# Designing a minibinder for a DUF3848 protein

The target is a DUF3848 domain-containing protein from Eubacteriales.

Target sequence: MNLEELRRLFCAKITLEYESIHEEMLSKEKEEIYDNAFYIDAVISIYECLLEMSQEMEQEGLKCLILFPNLLTFLYFRWMKKEDSYAEELEDCVKEEIIKMKSAGENVKGR

Starting binder, the first parent: MSLYEEAIEKIIEILKENFGEDLEIEVDEEENTAYIYKNGEQKAIVKKFEDEDGSYIIVVVLRMEDSQNEELAYRLFKALLENKEKQEAQ

Computed backbone of the complex, before any changes:
């Protein structure tokens, strides 16, 4: 099986996984779907990332990923175990805006 | 028994060891897909993707909650890899 055939199979495999996740989520009640919003967004991001990466992956990497069951969800849980930089970015954004608000308030007070 | 049939038996054995012996298997031969149920709940999909030269790949899809089970994932991965290596050796 050549590299282009492996890429095609990989894309088909992760598409099957994505469709299965999509059906599972849509079978839930609307509040439960809402509670899974972060998972849904993350899985979409992983799916799109893998589709893009597949164009540059080597044959052995593709073979491993094709054969690994539930790759999308497995990668989600691995990703969630890493450092949570999202919260840190949000904290930095809040601190920056507080500084701007204080500055604007000083202009009102002082002149 | 074919390599494909041996691989399917191994996959089903792994699934039964993890989910229990009371699994129901529904085969869709047109889609080369087996749906695995426990008490009416779908636990897995096992699908064959076949290429024009007769080579194939077997994909296993589990539910989200079962995907955290790394031992199950690696057992399935090893069985699927063993099958692919046997295919390529013939």
């Amino acid at each position: 099986m050549n590299l282009e055939e492996l890429r095609r199979l990989f894309c088909a495999k992760i598409t099957l996984e994505y469709e299965s996740i999509h059906e599972e989520m849509l079978s839930k009640e609307k509040e439960e779907i809402y509670d899974n919003a972060f998972y849904i967004d993350a899985v979409i991001s992983i799916y799109e990332c893998l589709l893009e990466m597949s164009q540059e992956m080597e044959q052995e990497g593709l073979k491993c990923l094709i054969l690994f069951p539930n790759l999308l969800t497995f990668l989600y849980f691995r990703w969630m175990k890493k450092e949570d930089s999202y919260a840190e970015e949000l904290e930095d954004c809040v601190k920056e805006e507080i500084i701007k608000m204080k500055s604007a308030g000083e202009n009102v007070k002082g002149r | 028994m074919s390599l494909y049939e041996e691989a399917i038996e191994k996959i089903i054995e792994i699934l039964k060891e993890n989910f229990g012996e009371d699994l129901e298997i529904e085969v869709d031969e047109e889609e080369n897909t087996a749906y695995i149920y426990k008490n009416g709940e779908q636990k897995a999909i096992v699908k064959k993707f076949e290429d024009e030269d007769g080579s194939y790949i077997i994909v296993v899809v589990l539910r989200m909650e079962d995907s955290q089970n790394e031992e199950l994932a690696y057992r399935l991965f090893k069985a699927l890899l063993e099958n692919k290596e046997k295919q390529e050796a013939q």

Nothing here is measured in a lab: the structures are predicted, and each outcome is a computed judgement of the interface.

## Trial 1: Q68D

Problem: Binder Q68, in helix 2, rests against target F77. What happens when it becomes a shorter, negatively charged aspartate?

Solution: Predicted binding is unchanged, and the parent stays. D68 keeps the contact and forms a salt bridge with target K81, but binder E70 loses its own bridge to that lysine. One charge pair probably just replaces another.

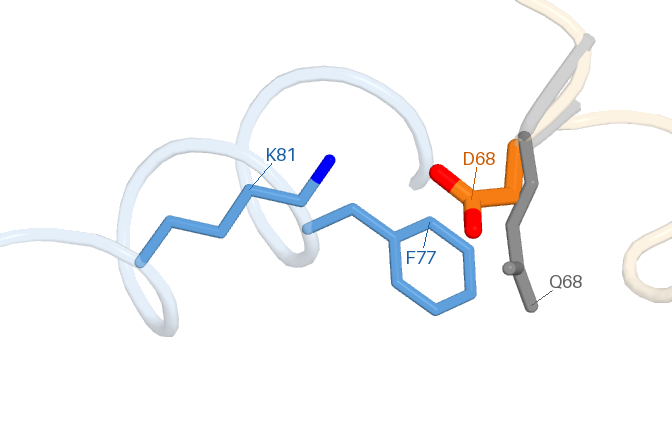
Q68D beside target F77 and K81, with the old side chain in gray, the new one in orange and target residues in blue. Each close-up shows one of several predicted models, with close polar atoms joined by dashes; only those that persist from model to model count as bonds in the text.

## Trial 2: I57Q

Problem: On strand 4, binder I57 touches target L9 and I66. How does a polar glutamine fare here?

Solution: It reduces predicted binding and is dropped. The variant cannot be placed reliably on the target, so its contacts are unknown. A plausible cause is that an amide gives up water to sit between two hydrocarbon side chains that offer no hydrogen bonds in return.

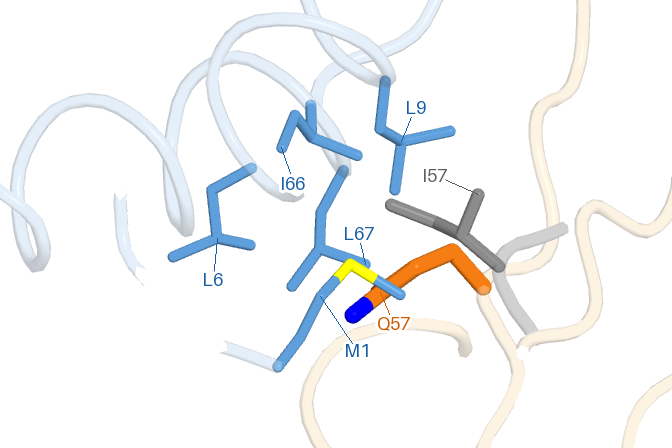
I57Q with target M1, L6, L9, I66 and L67.

## Trial 3: V61T

Problem: Binder V61, also on strand 4, lies against target L16. Threonine has the same branched shape, with a hydroxyl replacing one methyl. Does the difference matter?

Solution: Predicted binding stays about level, so the parent keeps valine. T61 touches target L16 and E17, while binder V60 gains a backbone-to-backbone hydrogen bond with target N70. Preserving the shape seems sufficient in this parent.

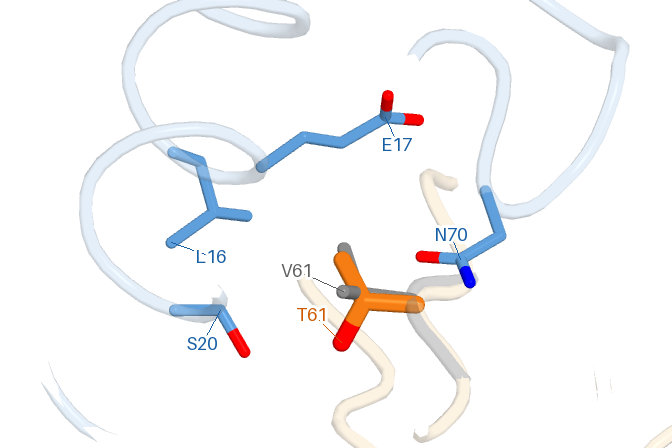
V61T near target L16, E17, S20 and N70, with the parent overlaid on the new pose.

## Trial 4: L80G

Problem: In helix 3, binder L80 meets target L67. What follows if glycine removes the side chain altogether?

Solution: There is no real change in predicted binding, and leucine stays. G80 only grazes target L67, but binder V60, V61 and R63 gain contacts with target P69, E17 and E24, respectively. These may offset the lost packing.

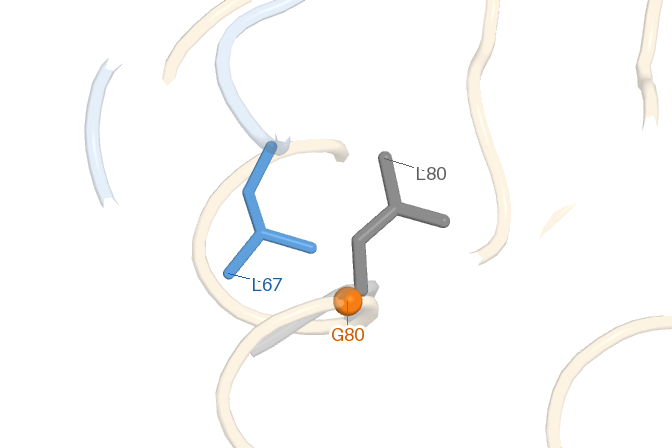
L80G opposite target L67.

## Trial 5: L80K

Problem: Suppose binder L80, with its contact to target L67, becomes lysine instead. What does a long, charged side chain do?

Solution: Predicted binding is again unchanged, and the substitution is not kept. K80 still lies against target L67 and also hydrogen bonds to its backbone. Lysine's hydrocarbon stem probably stands in for leucine, while the added bond brings no evident gain.

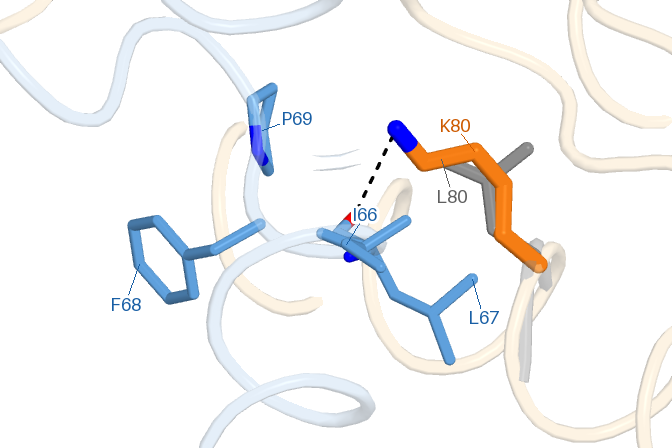
L80K with target I66, L67, F68 and P69.

## Trial 6: V61A

Problem: Binder V61 touches target L16 with a branched side chain. What is the effect of trimming it to alanine's single methyl?

Solution: Predicted binding is reduced, so valine remains. No dependable model of the complex emerges to show the contacts. Since this parent tolerates threonine, the likely loss is branched bulk, which both fills space and favors a strand conformation.

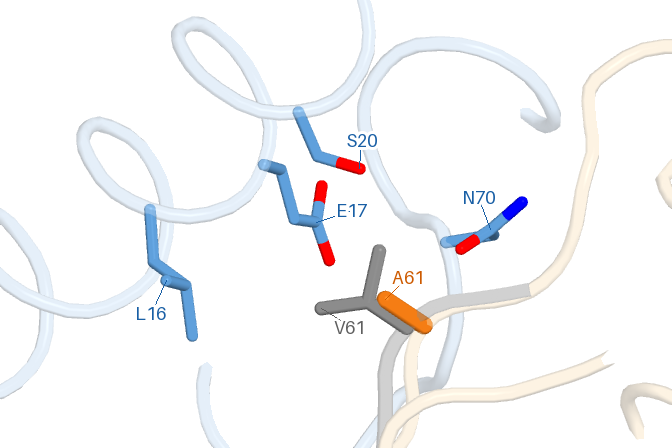
V61A with target L16, E17, S20 and N70.

## Trial 7: F77W

Problem: The binder's F77, in helix 3, sits against target C64, L67 and F68. How does this patch respond to tryptophan's larger ring system?

Solution: Predicted binding is greatly improved, and the F77W variant becomes the parent. W77 keeps those contacts and adds a hydrogen bond to the backbone of target C64. Tryptophan offers a broader nonpolar face and a ring NH that phenylalanine lacks, and either may contribute. The gain comes even though binder S67 loses its hydrogen bond to target N70.

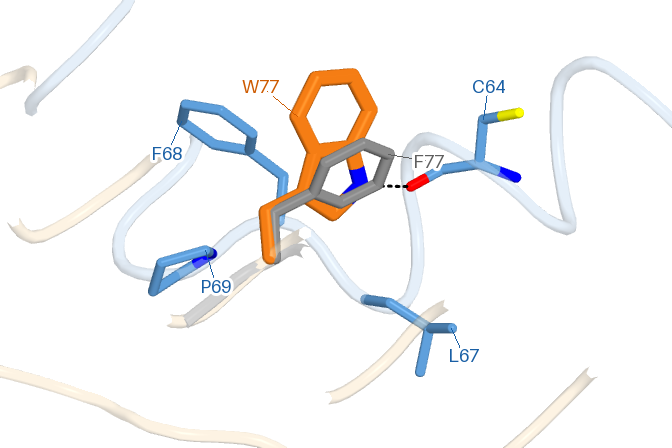
Binder F77W among target C64, L67, F68 and P69.

## Trial 8: V61T

Problem: In the parent carrying W77, binder V61 touches target L16 and E17. What does threonine do in this setting?

Solution: This time predicted binding is reduced, and the parent stands. T61 retains both contacts and reaches target S20, and the backbone bond between binder V60 and target N70 appears again. These contacts do not explain the decline, but the result shows that a substitution tolerated in one parent can be costly in another.

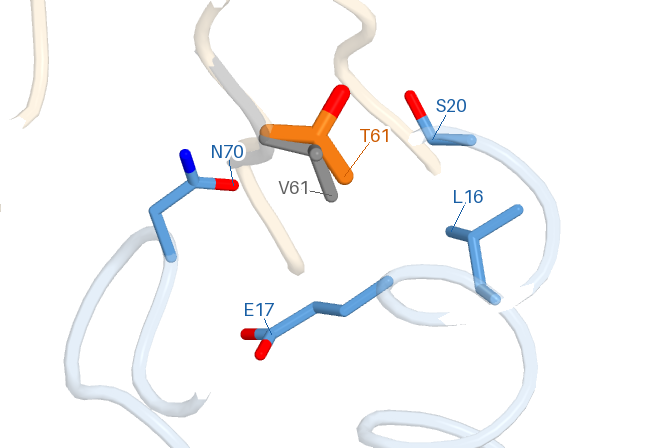
V61T near target L16, E17, S20 and N70, with the parent superimposed on the new pose.

## Trial 9: F49V

Problem: Binder F49, on strand 3, spans target L9, A12, K13 and L16 along one helix. What comes of exchanging its ring for a small valine?

Solution: Predicted binding holds steady, and phenylalanine is retained. V49 only brushes target L9, A12 and L16, while binder D51 gains a salt bridge with target R8 and a contact with L9. Either the ring contributes little or these gains compensate.

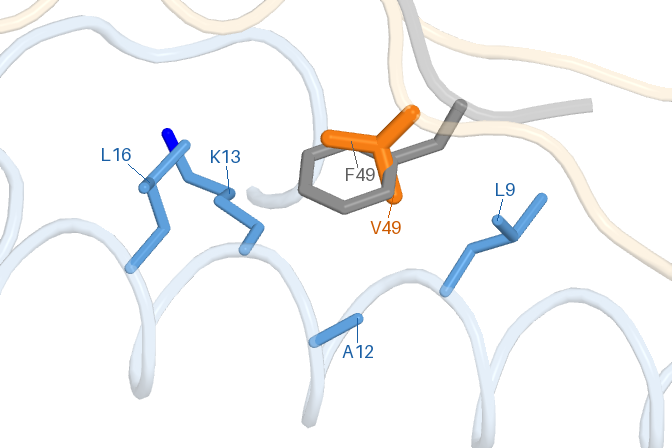
F49V facing target L9, A12, K13 and L16.

## Trial 10: L80A

Problem: Binder L80 now shares target L67 with the nearby binder W77. How does alanine, small and well suited to helices, perform at position 80?

Solution: With alanine, predicted binding is reduced, so leucine stays. A80 still touches target L67, and the contacts offer no clear explanation. Glycine is tolerated in the earlier parent, so leucine's bulk may matter more once tryptophan sits a helical turn away.

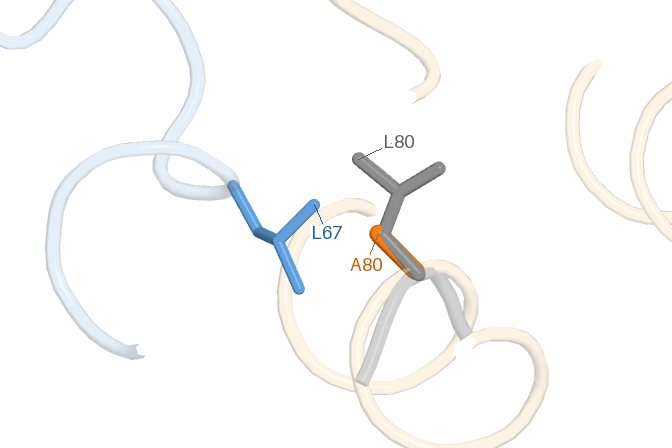
L80A beside target L67.

## Trial 11: W77L

Problem: Binder W77 contacts target C64, L67 and F68 and hydrogen bonds to the C64 backbone. What happens with leucine, which is hydrophobic but not aromatic?

Solution: The substitution reduces predicted binding and is set aside. L77 touches target L67 and F68 but loses both interactions with C64. Salt bridges from binder E70 to target K81 and from binder E88 to target K63 also disappear. Together with the phenylalanine comparison, this suggests that the site rewards tryptophan's reach and hydrogen bonding beyond simple hydrophobicity.

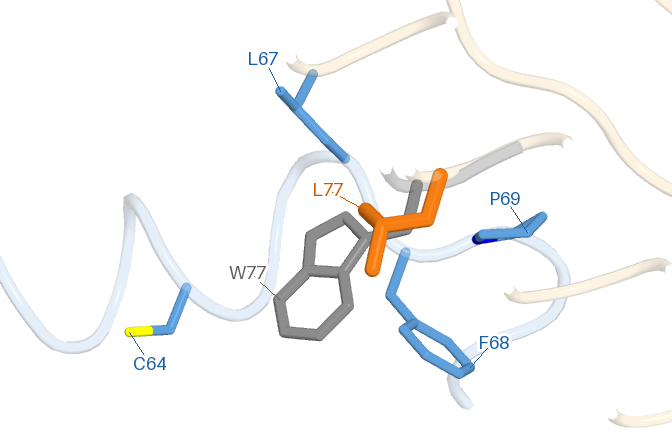
W77L among target C64, L67, F68 and P69.

## Trial 12: A73I

Problem: Binder A73, in helix 3, presents a methyl group to target F68. What does the bulkier isoleucine do here?

Solution: Predicted binding is improved, and A73I joins F77W in the parent. I73 touches both F68 and P69 of the target, and binder W77 now reaches P69 too, while binder L76 loses it. The larger side chain probably covers this nonpolar loop more fully.

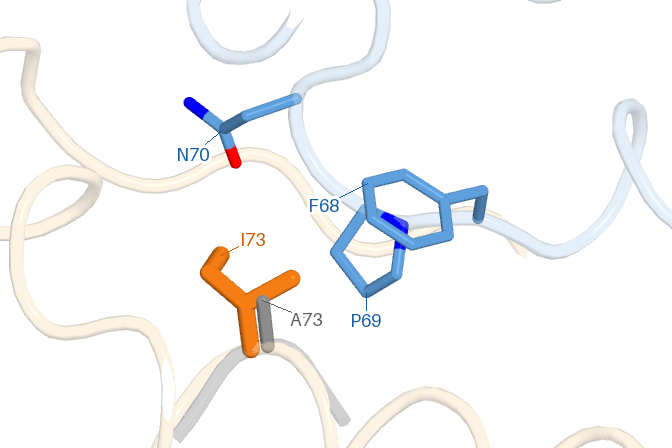
A73I with target F68, P69 and N70.

## Trial 13: K47A

Problem: On strand 3, binder K47 leans on target L16. What happens when alanine removes its charge and most of its length?

Solution: Predicted binding is essentially unchanged, and the parent keeps lysine. A47 hardly reaches target L16, and binder F49 picks up target K13. The lysine contact may be dispensable because binder F49, V59 and V61 also cover target L16.

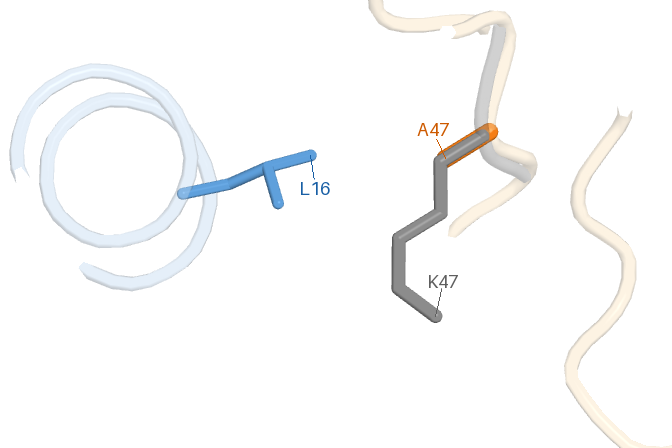
K47A next to target L16.

## Trial 14: L80F

Problem: Binder L80 still rests on target L67. How does a larger, aromatic phenylalanine compare?

Solution: The result is reduced predicted binding, and leucine is kept. F80 touches target L67 and adds P69, while binder R63 ends up near the similarly charged target K28. The ring may shift the fit unfavorably where binder I73 and W77 already meet the loop, though the contacts do not establish this.

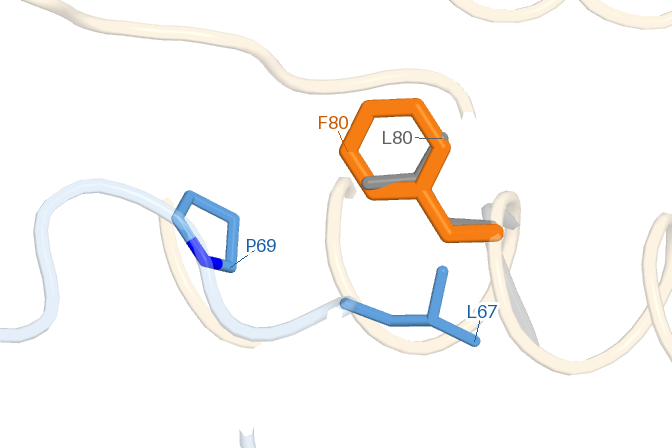
L80F with target L67 and P69.

## Trial 15: L62F

Problem: Binder L62, on strand 4, hydrogen bonds through its backbone to target N70. What follows when its side chain becomes phenylalanine?

Solution: Predicted binding is reduced, leaving the parent in place. F62 keeps the bond and presses against target N70, but contacts around binder M64 and S67 rearrange, and binder I73 loses target P69. The ring may gain its own contact at the expense of more useful packing on the loop.

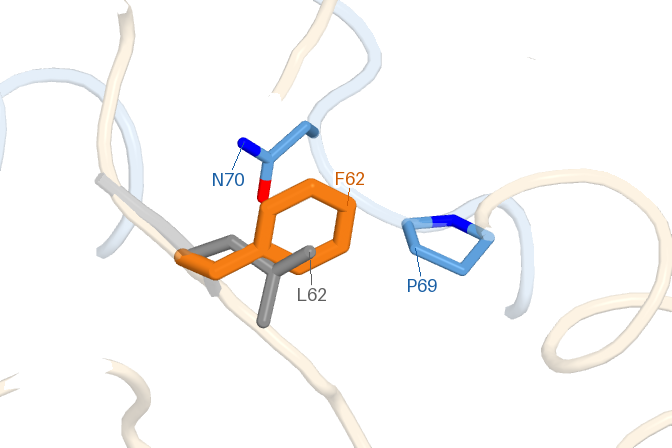
L62F beside target P69 and N70.

## Trial 16: K78E

Problem: Binder K78, in helix 3, makes no consistent contact with the target. Does reversing its charge have an effect?

Solution: Predicted binding is about the same, so the substitution is not carried forward. E78 finds no lasting partner either. Although it follows binder W77 in sequence, the twist of the helix probably points it away from the target.

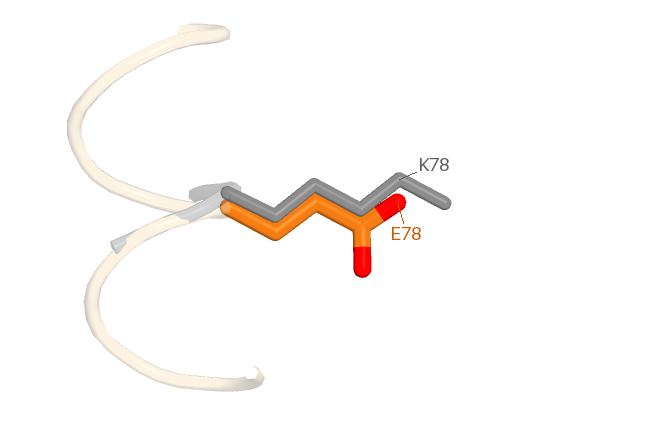
K78E, with no target residue near enough to be drawn.

## Trial 17: F49R

Problem: In the current parent, binder F49 touches target A12 and L16. What does a long, positively charged arginine do there?

Solution: Arginine reduces predicted binding and is not kept. R49 makes only glancing contact with target L9, A12 and L16, and binder R63 comes near the like charge of target K28. Valine also loses packing, without penalty in an earlier parent, so the likelier problem is a charge beside this nonpolar patch.

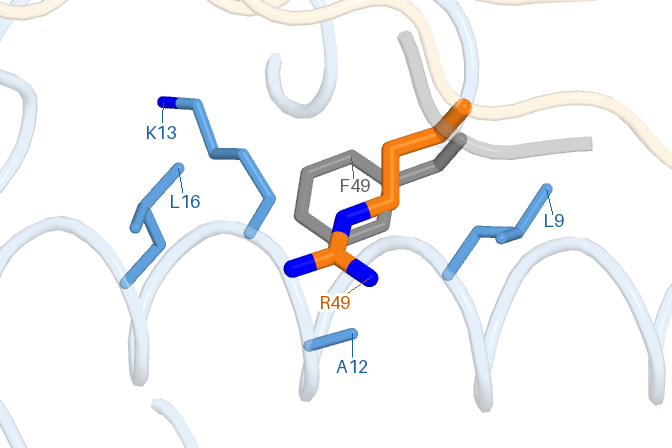
F49R facing target L9, A12, K13 and L16.

## The resulting design

The best design of the series carries F77W and A73I, and its predicted binding is greatly improved over the start, with a confidently modelled interface.

Final sequence: MSLYEEAIEKIIEILKENFGEDLEIEVDEEENTAYIYKNGEQKAIVKKFEDEDGSYIIVVVLRMEDSQNEELIYRLWKALLENKEKQEAQ

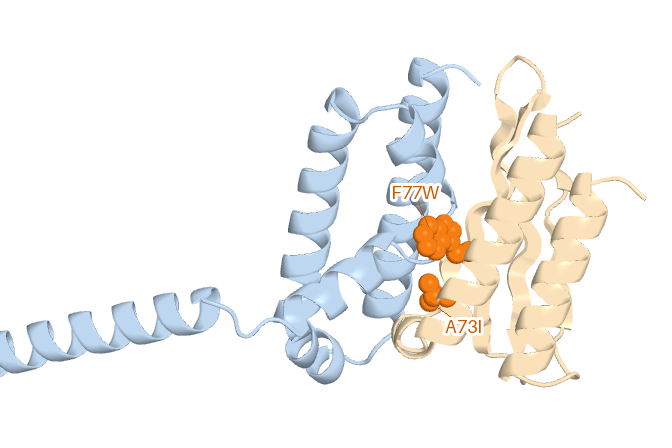
The whole final complex, with the target in pale blue, the binder in pale orange and binder I73 and W77 as orange spheres.

## What this target wants from a binder

The predictions favor substantial hydrophobic side chains on binder helix 3, facing target C64, L67, F68 and P69. Tryptophan is the best residue tried at binder position 77, where it combines broad packing with a hydrogen bond to the target backbone, and isoleucine outperforms alanine at 73. Once W77 is present, leucine is preferred at 80 over both alanine and phenylalanine.

On the binder's strands, the predictions favor branched nonpolar residues: I57 near target I66 and L67, and V61 against target L16 and E17. Binder position 49 accepts phenylalanine or valine, and position 62, whose backbone bonds to target N70, prefers leucine to phenylalanine.

The modelled interface also has salt bridges from binder E70 to target R78 and K81 and from binder E88 to target K63, though no trial substitutes either glutamate. Binder positions 47, 68 and 78 tolerate the one substitution tried at each.

The predictions argue against glutamine at binder position 57, arginine at 49, alanine at 61 (and threonine once W77 is present), smaller side chains at 77, and phenylalanine at 62 or 80, even though those rings add contacts.